Changing a nanobody against TonB, candidate by candidate

The target was protein TonB from Paludibacter: MKRYFFLSILILSAFCASAKNPKKQIAASDTTVYTVVDKMPEFPGGKEAMMKFIDLNKQYPNCEDDFQARIIVKCIVEMDGSLSQIIIARSVAPLIDKEALKVVRKMPKWIPGRLKGKIVRVWVTIPVEYRLY

The starting nanobody, numbered sequentially rather than by an antibody scheme, was: EVQLVESGGGLVQTGGSLRLSCTASGSALDFDNAGWYRQVPGTQYELVAGIVDEDYTNYEDSVKGRFTISRDNAKNTLYLQMNSLKPEDTGMYYCAGLGGGQSSASWGQGTQVTVSS

In silico complex, binder last:
């Protein structure tokens, strides 16, 4: 538990290490994360490829009851296409939410978003649906 | 196809308030991602306020605490409440939204906001 907490702090410390020269960061840093841009980020191969990826990688929980669930995950698509700040936007239940997060964390790099030709950081929402037959 | 229509712009004195509306037309449209942009004369347009799903909002630093983005899904309408307006808030305001499985945003034609001293 403390080792995972330190690992999280080290990740945040890496960002803080990038900030240890405030003059340079004030002059050069672009931290804006957009919500809508003229070219939204895209999973490689588009929406249909993303849906296939989710279907192939999602794991159903061990559940005796018939259920359907639609979890919404949100994350930032970074300028290099990597995903960060992967969190639940619309929860259903802790166990299924954790499975949805695992699916999104397995995704390949996305094609990043663009605003007027410039690559920018953009929030996206990713639905993960669970249906029984 | 989604069509966006902005309204609520106009002339207002410093310290005043305006409420911008952006109505999406067509069959049932839910914005997953939406935002308000503005173009101040002589500059590129910039994101003023954004919303993702129903619970994440983001604001440009100069408008934090003065502007509020919100939406009413029953009316297919996005709002921007602008309080404590300043002359530097003058510009053309555009709404943008992503609808109906589209991978690119729809943009409105814009509404002018002018803040006089």
């Amino acid at each position: 538990m403390k080792r995972y907490f330190f690992l999280s702090i080290l990740i945040l410390s890496a960002f803080c290490a990038s900030a240890k020269n405030p003059k340079k960061q004030i002059a050069a840093s672009d931290t804006t994360v957009y919500t809508v841009v003229d070219k939204m980020p895209e999973f490689p191969g588009g929406k249909e490829a993303m849906m296939k990826f989710i279907d192939l990688n999602k794991q159903y929980p061990n559940c005796e009851d018939d259920f359907q669930a639609r979890i919404i995950v949100k994350c930032i698509v970074e300028m290099d296409g990597s995903l960060s700040q992967i969190i639940i936007a619309r929860s259903v239940a802790p166990l299924i939410d954790k499975e949805a997060l695992k699916v999104v964390r397995k995704m390949p790099k996305w094609i990043p978003g663009r605003l007027k030709g410039k690559i920018v950081r953009v929030w996206v929402t990713i639905p993960v649906e669970y249906r029984l037959y | 196809e989604v069509q966006l229509v902005e309204s609520g712009g106009g002339l207002v004195q410093t310290g005043g308030s305006l409420r911008l509306s952006c109505t999406a037309s067509g069959s049932a449209l839910d914005f997953d991602n939406a935002g308000w942009y503005r173009q101040v004369p002589g500059t590129q347009y910039e994101l003023v306020a954004g919303i993702v799903d129903e619970d994440y909002t983001n604001y440009e630093d100069s408008v934090k605490g003065r502007f509020t983005i919100s939406r009413d899904n029953a009316k297919n309408t996005l709002y921007l409440q602008m309080n404590s307006l300043k002359p530097e808030d003058t510009g053309m305001y555009y709404c943008a939204g992503l609808g109906g499985g589209q991978s690119s945003a729809s943009w409105g034609q814009g509404t002018q906001v002018t803040v006089s001293s």

All structures and binding outcomes below were computer predictions, not laboratory measurements.

1. Target binding was examined for Y56H, and the prediction was a loss relative to the baseline, the best design so far. In the binder's CDR2, Tyr56 had rested against target Thr35 and Trp123. Histidine instead hydrogen-bonded to target Lys74, apparently a poor trade for that packing.

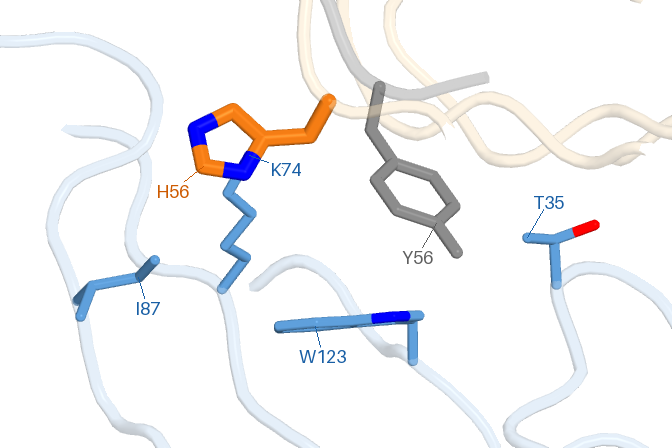
Y56H near target Thr35, Lys74 and Trp123, with the old side chain gray, the new one orange and target residues blue. Dashes in these pictures mark polar contacts in a single prediction; the text counts only contacts that most of the models share.

2. The L98Y variant was predicted to bind better and became the baseline. In CDR3, Leu98 had packed against target Met40, while tyrosine reached Val36 too, its broad ring probably covering more of this nonpolar patch. Binder Asn33, Val52 and Asp53 also gained packing, though framework Tyr37 lost touch with target Leu115.

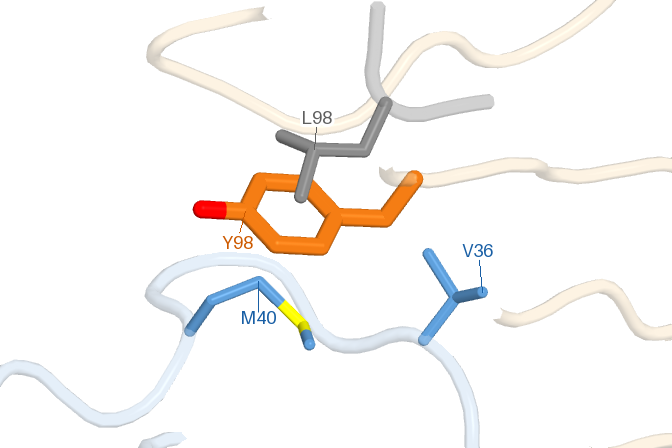
L98Y with target Val36 and Met40.

3. For V52G, the predicted verdict was a severely impaired binder. CDR2 Val52 had sat against target Lys74 and Trp123, and with glycine no reliable binding pose emerged. Removing the side chain probably left a hollow beside the tryptophan.

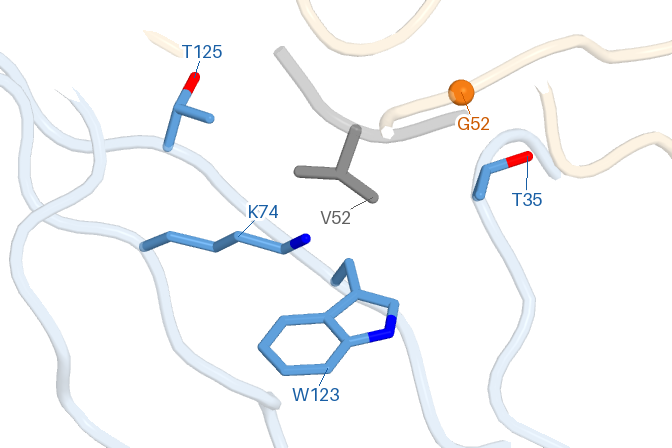
V52G with target Lys74 and Trp123.

4. Y56L/N58L/G97L looked like a far worse binder in the model, which could not place it confidently. In CDR2, Tyr56 had packed against target Trp123 and Asn58 had hydrogen-bonded to the Val33 backbone, something a leucine side chain cannot do. CDR3 Gly97 had grazed target Val36. No single change could be blamed.

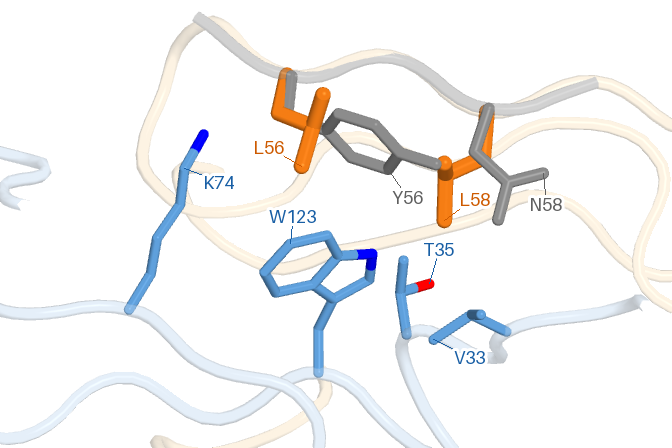
Y56L/N58L overlaid on the baseline pose, with target Val33 and Trp123.

5. D32S/N33K/Y98G sharply compromised predicted affinity, leaving no dependable pose. In CDR1, Asp32 had hydrogen-bonded to target Thr125, and Asn33 to the backbone at Thr35 and Trp123. Both were replaced just as the Tyr98 ring left target Val36 and Met40, so several losses may have added up.

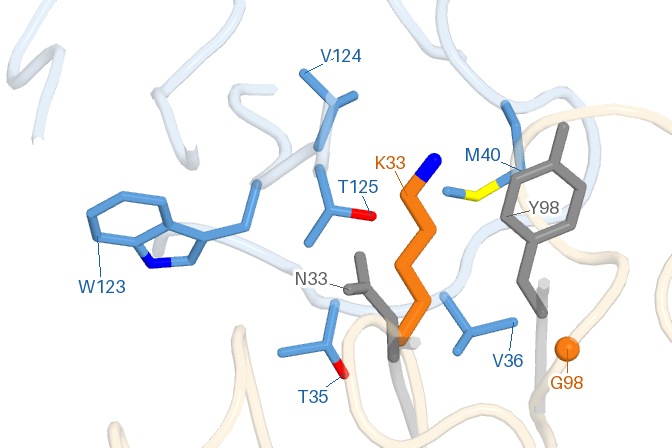
N33K/Y98G overlaid on the baseline pose, with target Thr35, Val36, Met40 and Trp123.

6. G35Y/D55L/Y98E behaved as a badly compromised binder in the prediction, with its placement uncertain. CDR1 Gly35 had only brushed target Thr35 and Val36, and CDR2 Asp55 had brushed Lys74. Tyrosine may have crowded position 35, or glutamate at 98 may have put an unwelcome charge against target Val36 and Met40.

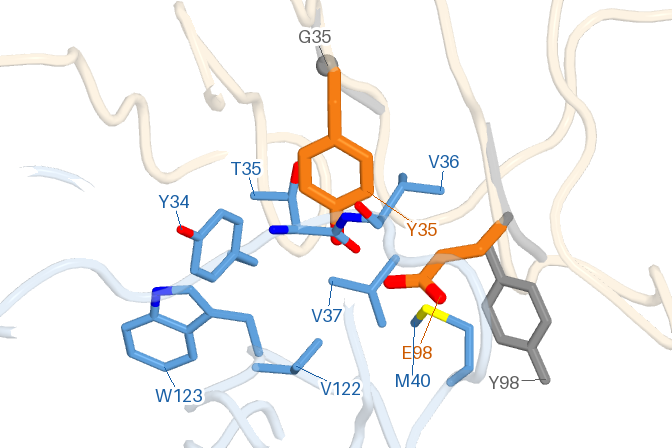
G35Y/Y98E overlaid on the baseline pose, with target Thr35, Val36 and Met40.

7. Binding was examined for G97D, and the computed result was a large loss, with no convincing complex. Binder Gly97 had made only glancing contact with target Val36. There may have been no room for a larger, charged residue, or the loop may have needed glycine's flexibility.

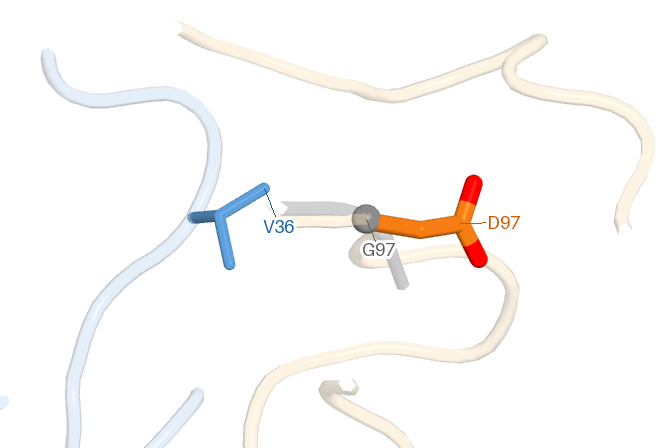
G97D overlaid on the baseline pose, with target Val36.

8. The V52Q variant was predicted to bind far worse and found no reliable pose. Like glycine, the longer, polar glutamine seemed unable to replace valine against target Lys74 and Trp123, suggesting that this spot needed a compact nonpolar group.

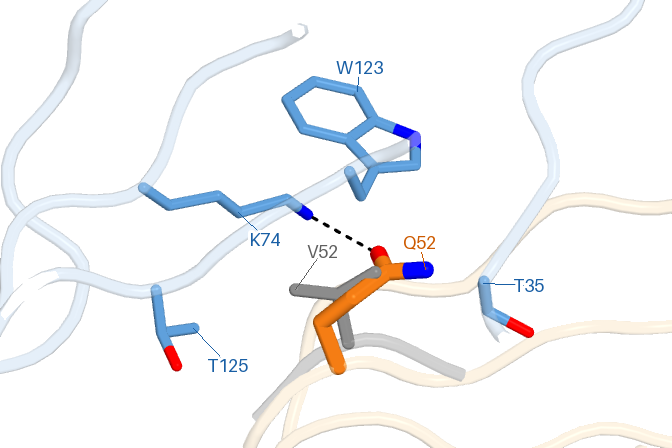
V52Q with target Lys74 and Trp123.

9. The modelled verdict on D32K/N33P/V52F was a greatly impaired binder, without a credible pose. It replaced both CDR1 residues that had hydrogen-bonded to target Thr125, Thr35 and Trp123, and put a bulky ring where Val52 had met Lys74 and Trp123. Lost bonds, a stiffened loop or crowding could each have contributed.

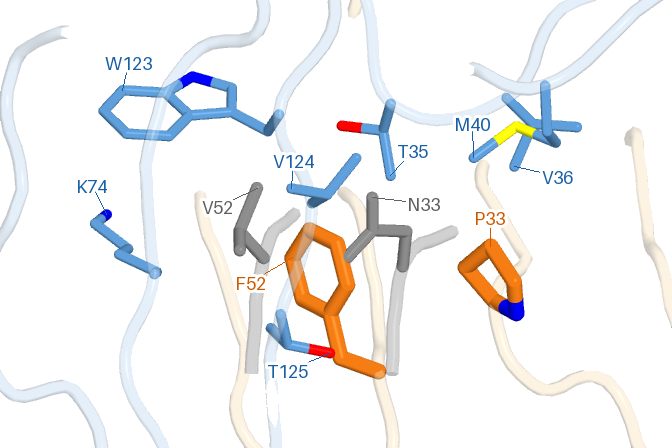
N33P/V52F with target Thr35, Lys74 and Trp123.

10. N33T looked like a better binder in the prediction and was carried forward. Threonine kept the packing and backbone hydrogen bond with target Thr35 but gave up the bond to Trp123, and binder Asp53 lost contact with target Ala89. The contacts did not explain the gain, though a branched side chain may have steadied CDR1.

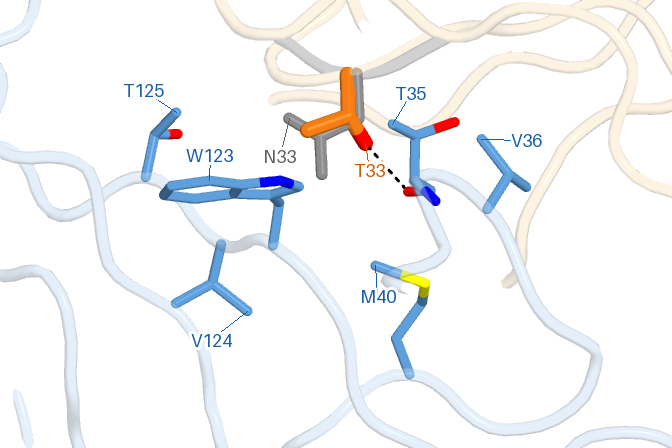
N33T with target Thr35 and Trp123.

11. D30N/V52I/Y56F heavily reduced predicted affinity. CDR1 position 30 had no lasting target contact before or after. The pose shifted: Ile52 met target Thr35, Trp123 and Thr125 but left Lys74, while Phe56 kept only Lys74. Binder Thr33 and Ala34 lost their hydrogen bonds to target Thr35, and Asp53 its salt bridge to Arg90. New contacts from binder Thr33 to target Val36 and from Trp107 to Asp38 evidently did not compensate.

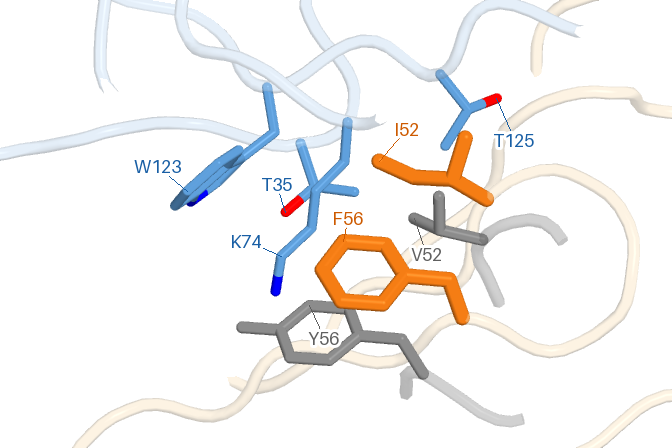
V52I/Y56F with target Thr35, Lys74, Trp123 and Thr125.

12. Y98G behaved as a much weaker binder in the model. Tyrosine had packed against target Met40, whereas glycine merely skimmed Val36. The pose moved, and framework Trp107 lost its contact with target Val36. Made alone, this change suggested that bulk at 98 helped seat the binder.

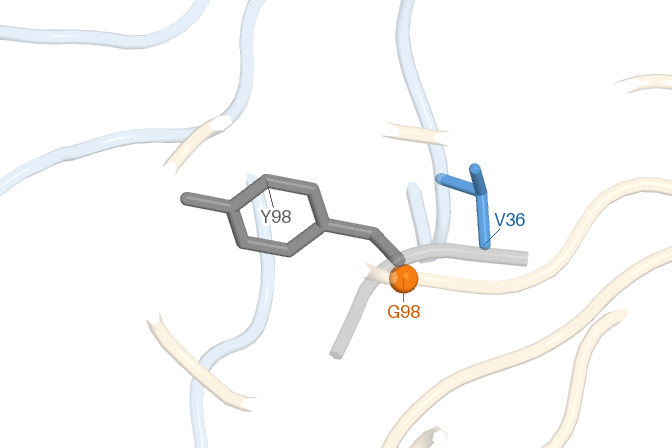
Y98G with target Val36, the old binder overlaid on the new pose.

13. For Y56F/G99S/G101S, the predicted result was a gain in binding, making it the baseline. Phe56 kept tyrosine's packing against target Lys74 and Trp123, so the hydroxyl seemed dispensable. In CDR3, position 99 still had no stable contact, but 101 went from grazing target Lys47 to hydrogen-bonding with it through the binder's backbone. The serines may have ordered the loop, although no change could be credited separately.

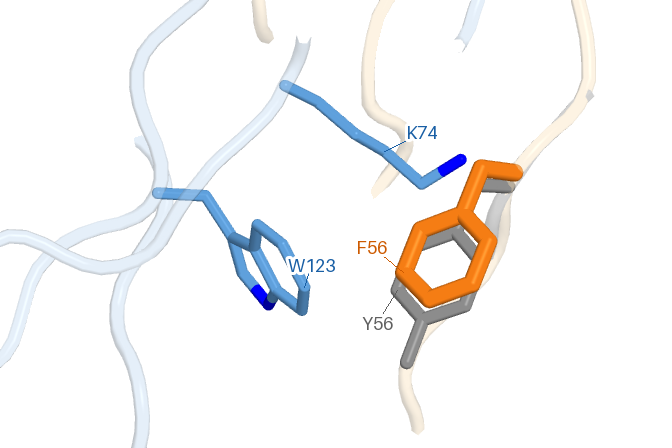
Y56F with target Lys74 and Trp123.

14. The F56L variant was predicted to bind worse. Leucine still touched target Lys74 and Trp123, while binder Asp53 gained packing with Arg90 and Asp55 a salt bridge to Lys74. The contacts alone did not account for the loss, but together with the histidine result it suggested that a six-membered aromatic ring fitted best.

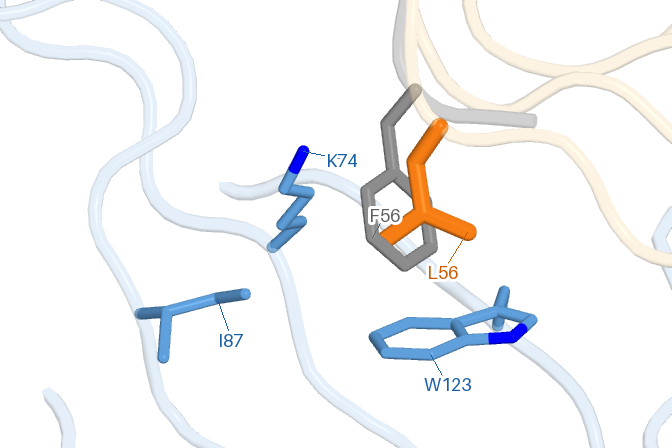
F56L with target Lys74 and Trp123.

15. D32P received a predicted verdict of strongly impaired binding, with no trustworthy pose. In this baseline, Asp32 had hardly touched target Thr125, so lost contact explained little. Proline, which restricts the backbone and lacks an amide hydrogen, may have distorted CDR1.

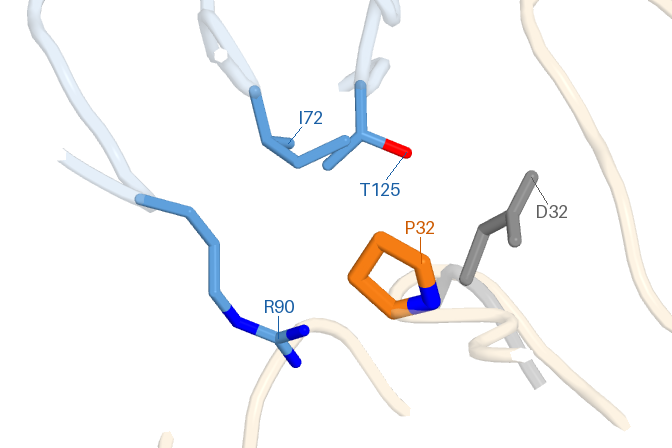
D32P with target Arg90 and Thr125.

16. I51L/V52I/S101K looked neither better nor worse in the model, and the baseline stayed. CDR2 position 51 still just brushed target Thr35, Ile52 added Thr35 to valine's contacts, and Lys101 kept the backbone bond to Lys47. Binder Gly100 gained a similar bond, while Phe56 traded target Trp123 for Ala89. Isoleucine at 52 was thus tolerable here, unlike the combination in candidate 11.

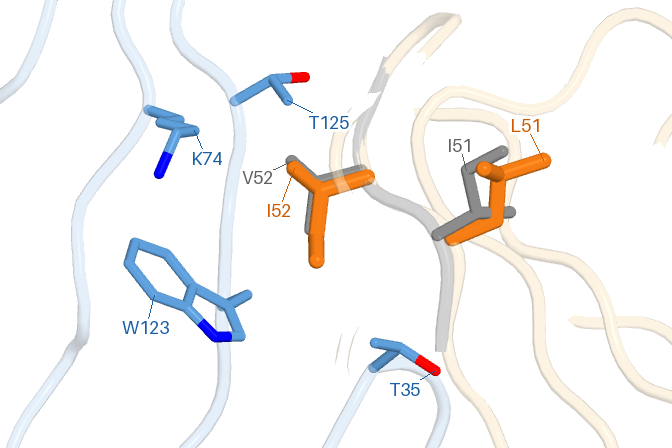
I51L/V52I with target Thr35, Lys74 and Trp123.

17. A96W/G97L/S103Y severely compromised computed affinity, and no pose was well supported. In CDR3, Ala96 had packed against target Val36, Gly97 had grazed it, and Ser103 had grazed Lys47. The larger side chains may have overfilled the space, but their effects could not be separated.

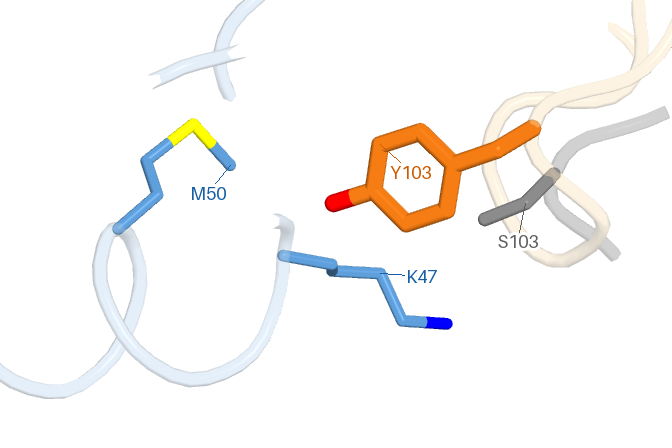
S103Y overlaid on the baseline pose, with target Lys47 and Met50.

The best design was candidate 13, which carried N33T/Y56F/L98Y/G99S/G101S and was predicted to bind far better than the start, with a confidently modelled interface: EVQLVESGGGLVQTGGSLRLSCTASGSALDFDTAGWYRQVPGTQYELVAGIVDEDFTNYEDSVKGRFTISRDNAKNTLYLQMNSLKPEDTGMYYCAGYSGSQSSASWGQGTQVTVSS

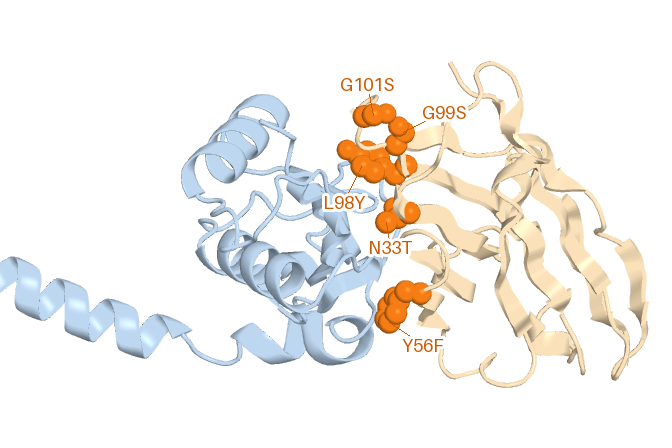
The final complex, with the target pale blue, the binder pale orange and side chains that differ from the start as orange spheres.

The predictions favored a binder that gripped the target loop from Val33 to Val36 with hydrogen bonds, supplied by Thr33, Ala34, Tyr37 and Asn58. Threonine beat asparagine at binder position 33. Target Val36 and Met40 favored a large aromatic side chain at 98, with Ala96 and Trp107 also against Val36. Target Lys74 and Trp123 favored a compact, branched hydrophobe at 52 and phenylalanine or tyrosine at 56. Binder Asp53 and Glu54 formed salt bridges with target Arg90, and the backbone at 101 bonded to Lys47, although these contacts were never tested in isolation.

The predictions disfavored glycine at binder positions 52 and 98, glutamine at 52, histidine or leucine at 56, proline at 32 and aspartate at 97. Every candidate that enlarged Gly35, Ala96 or Gly97 fared far worse, mostly alongside other changes, so keeping those positions small appeared the safer choice.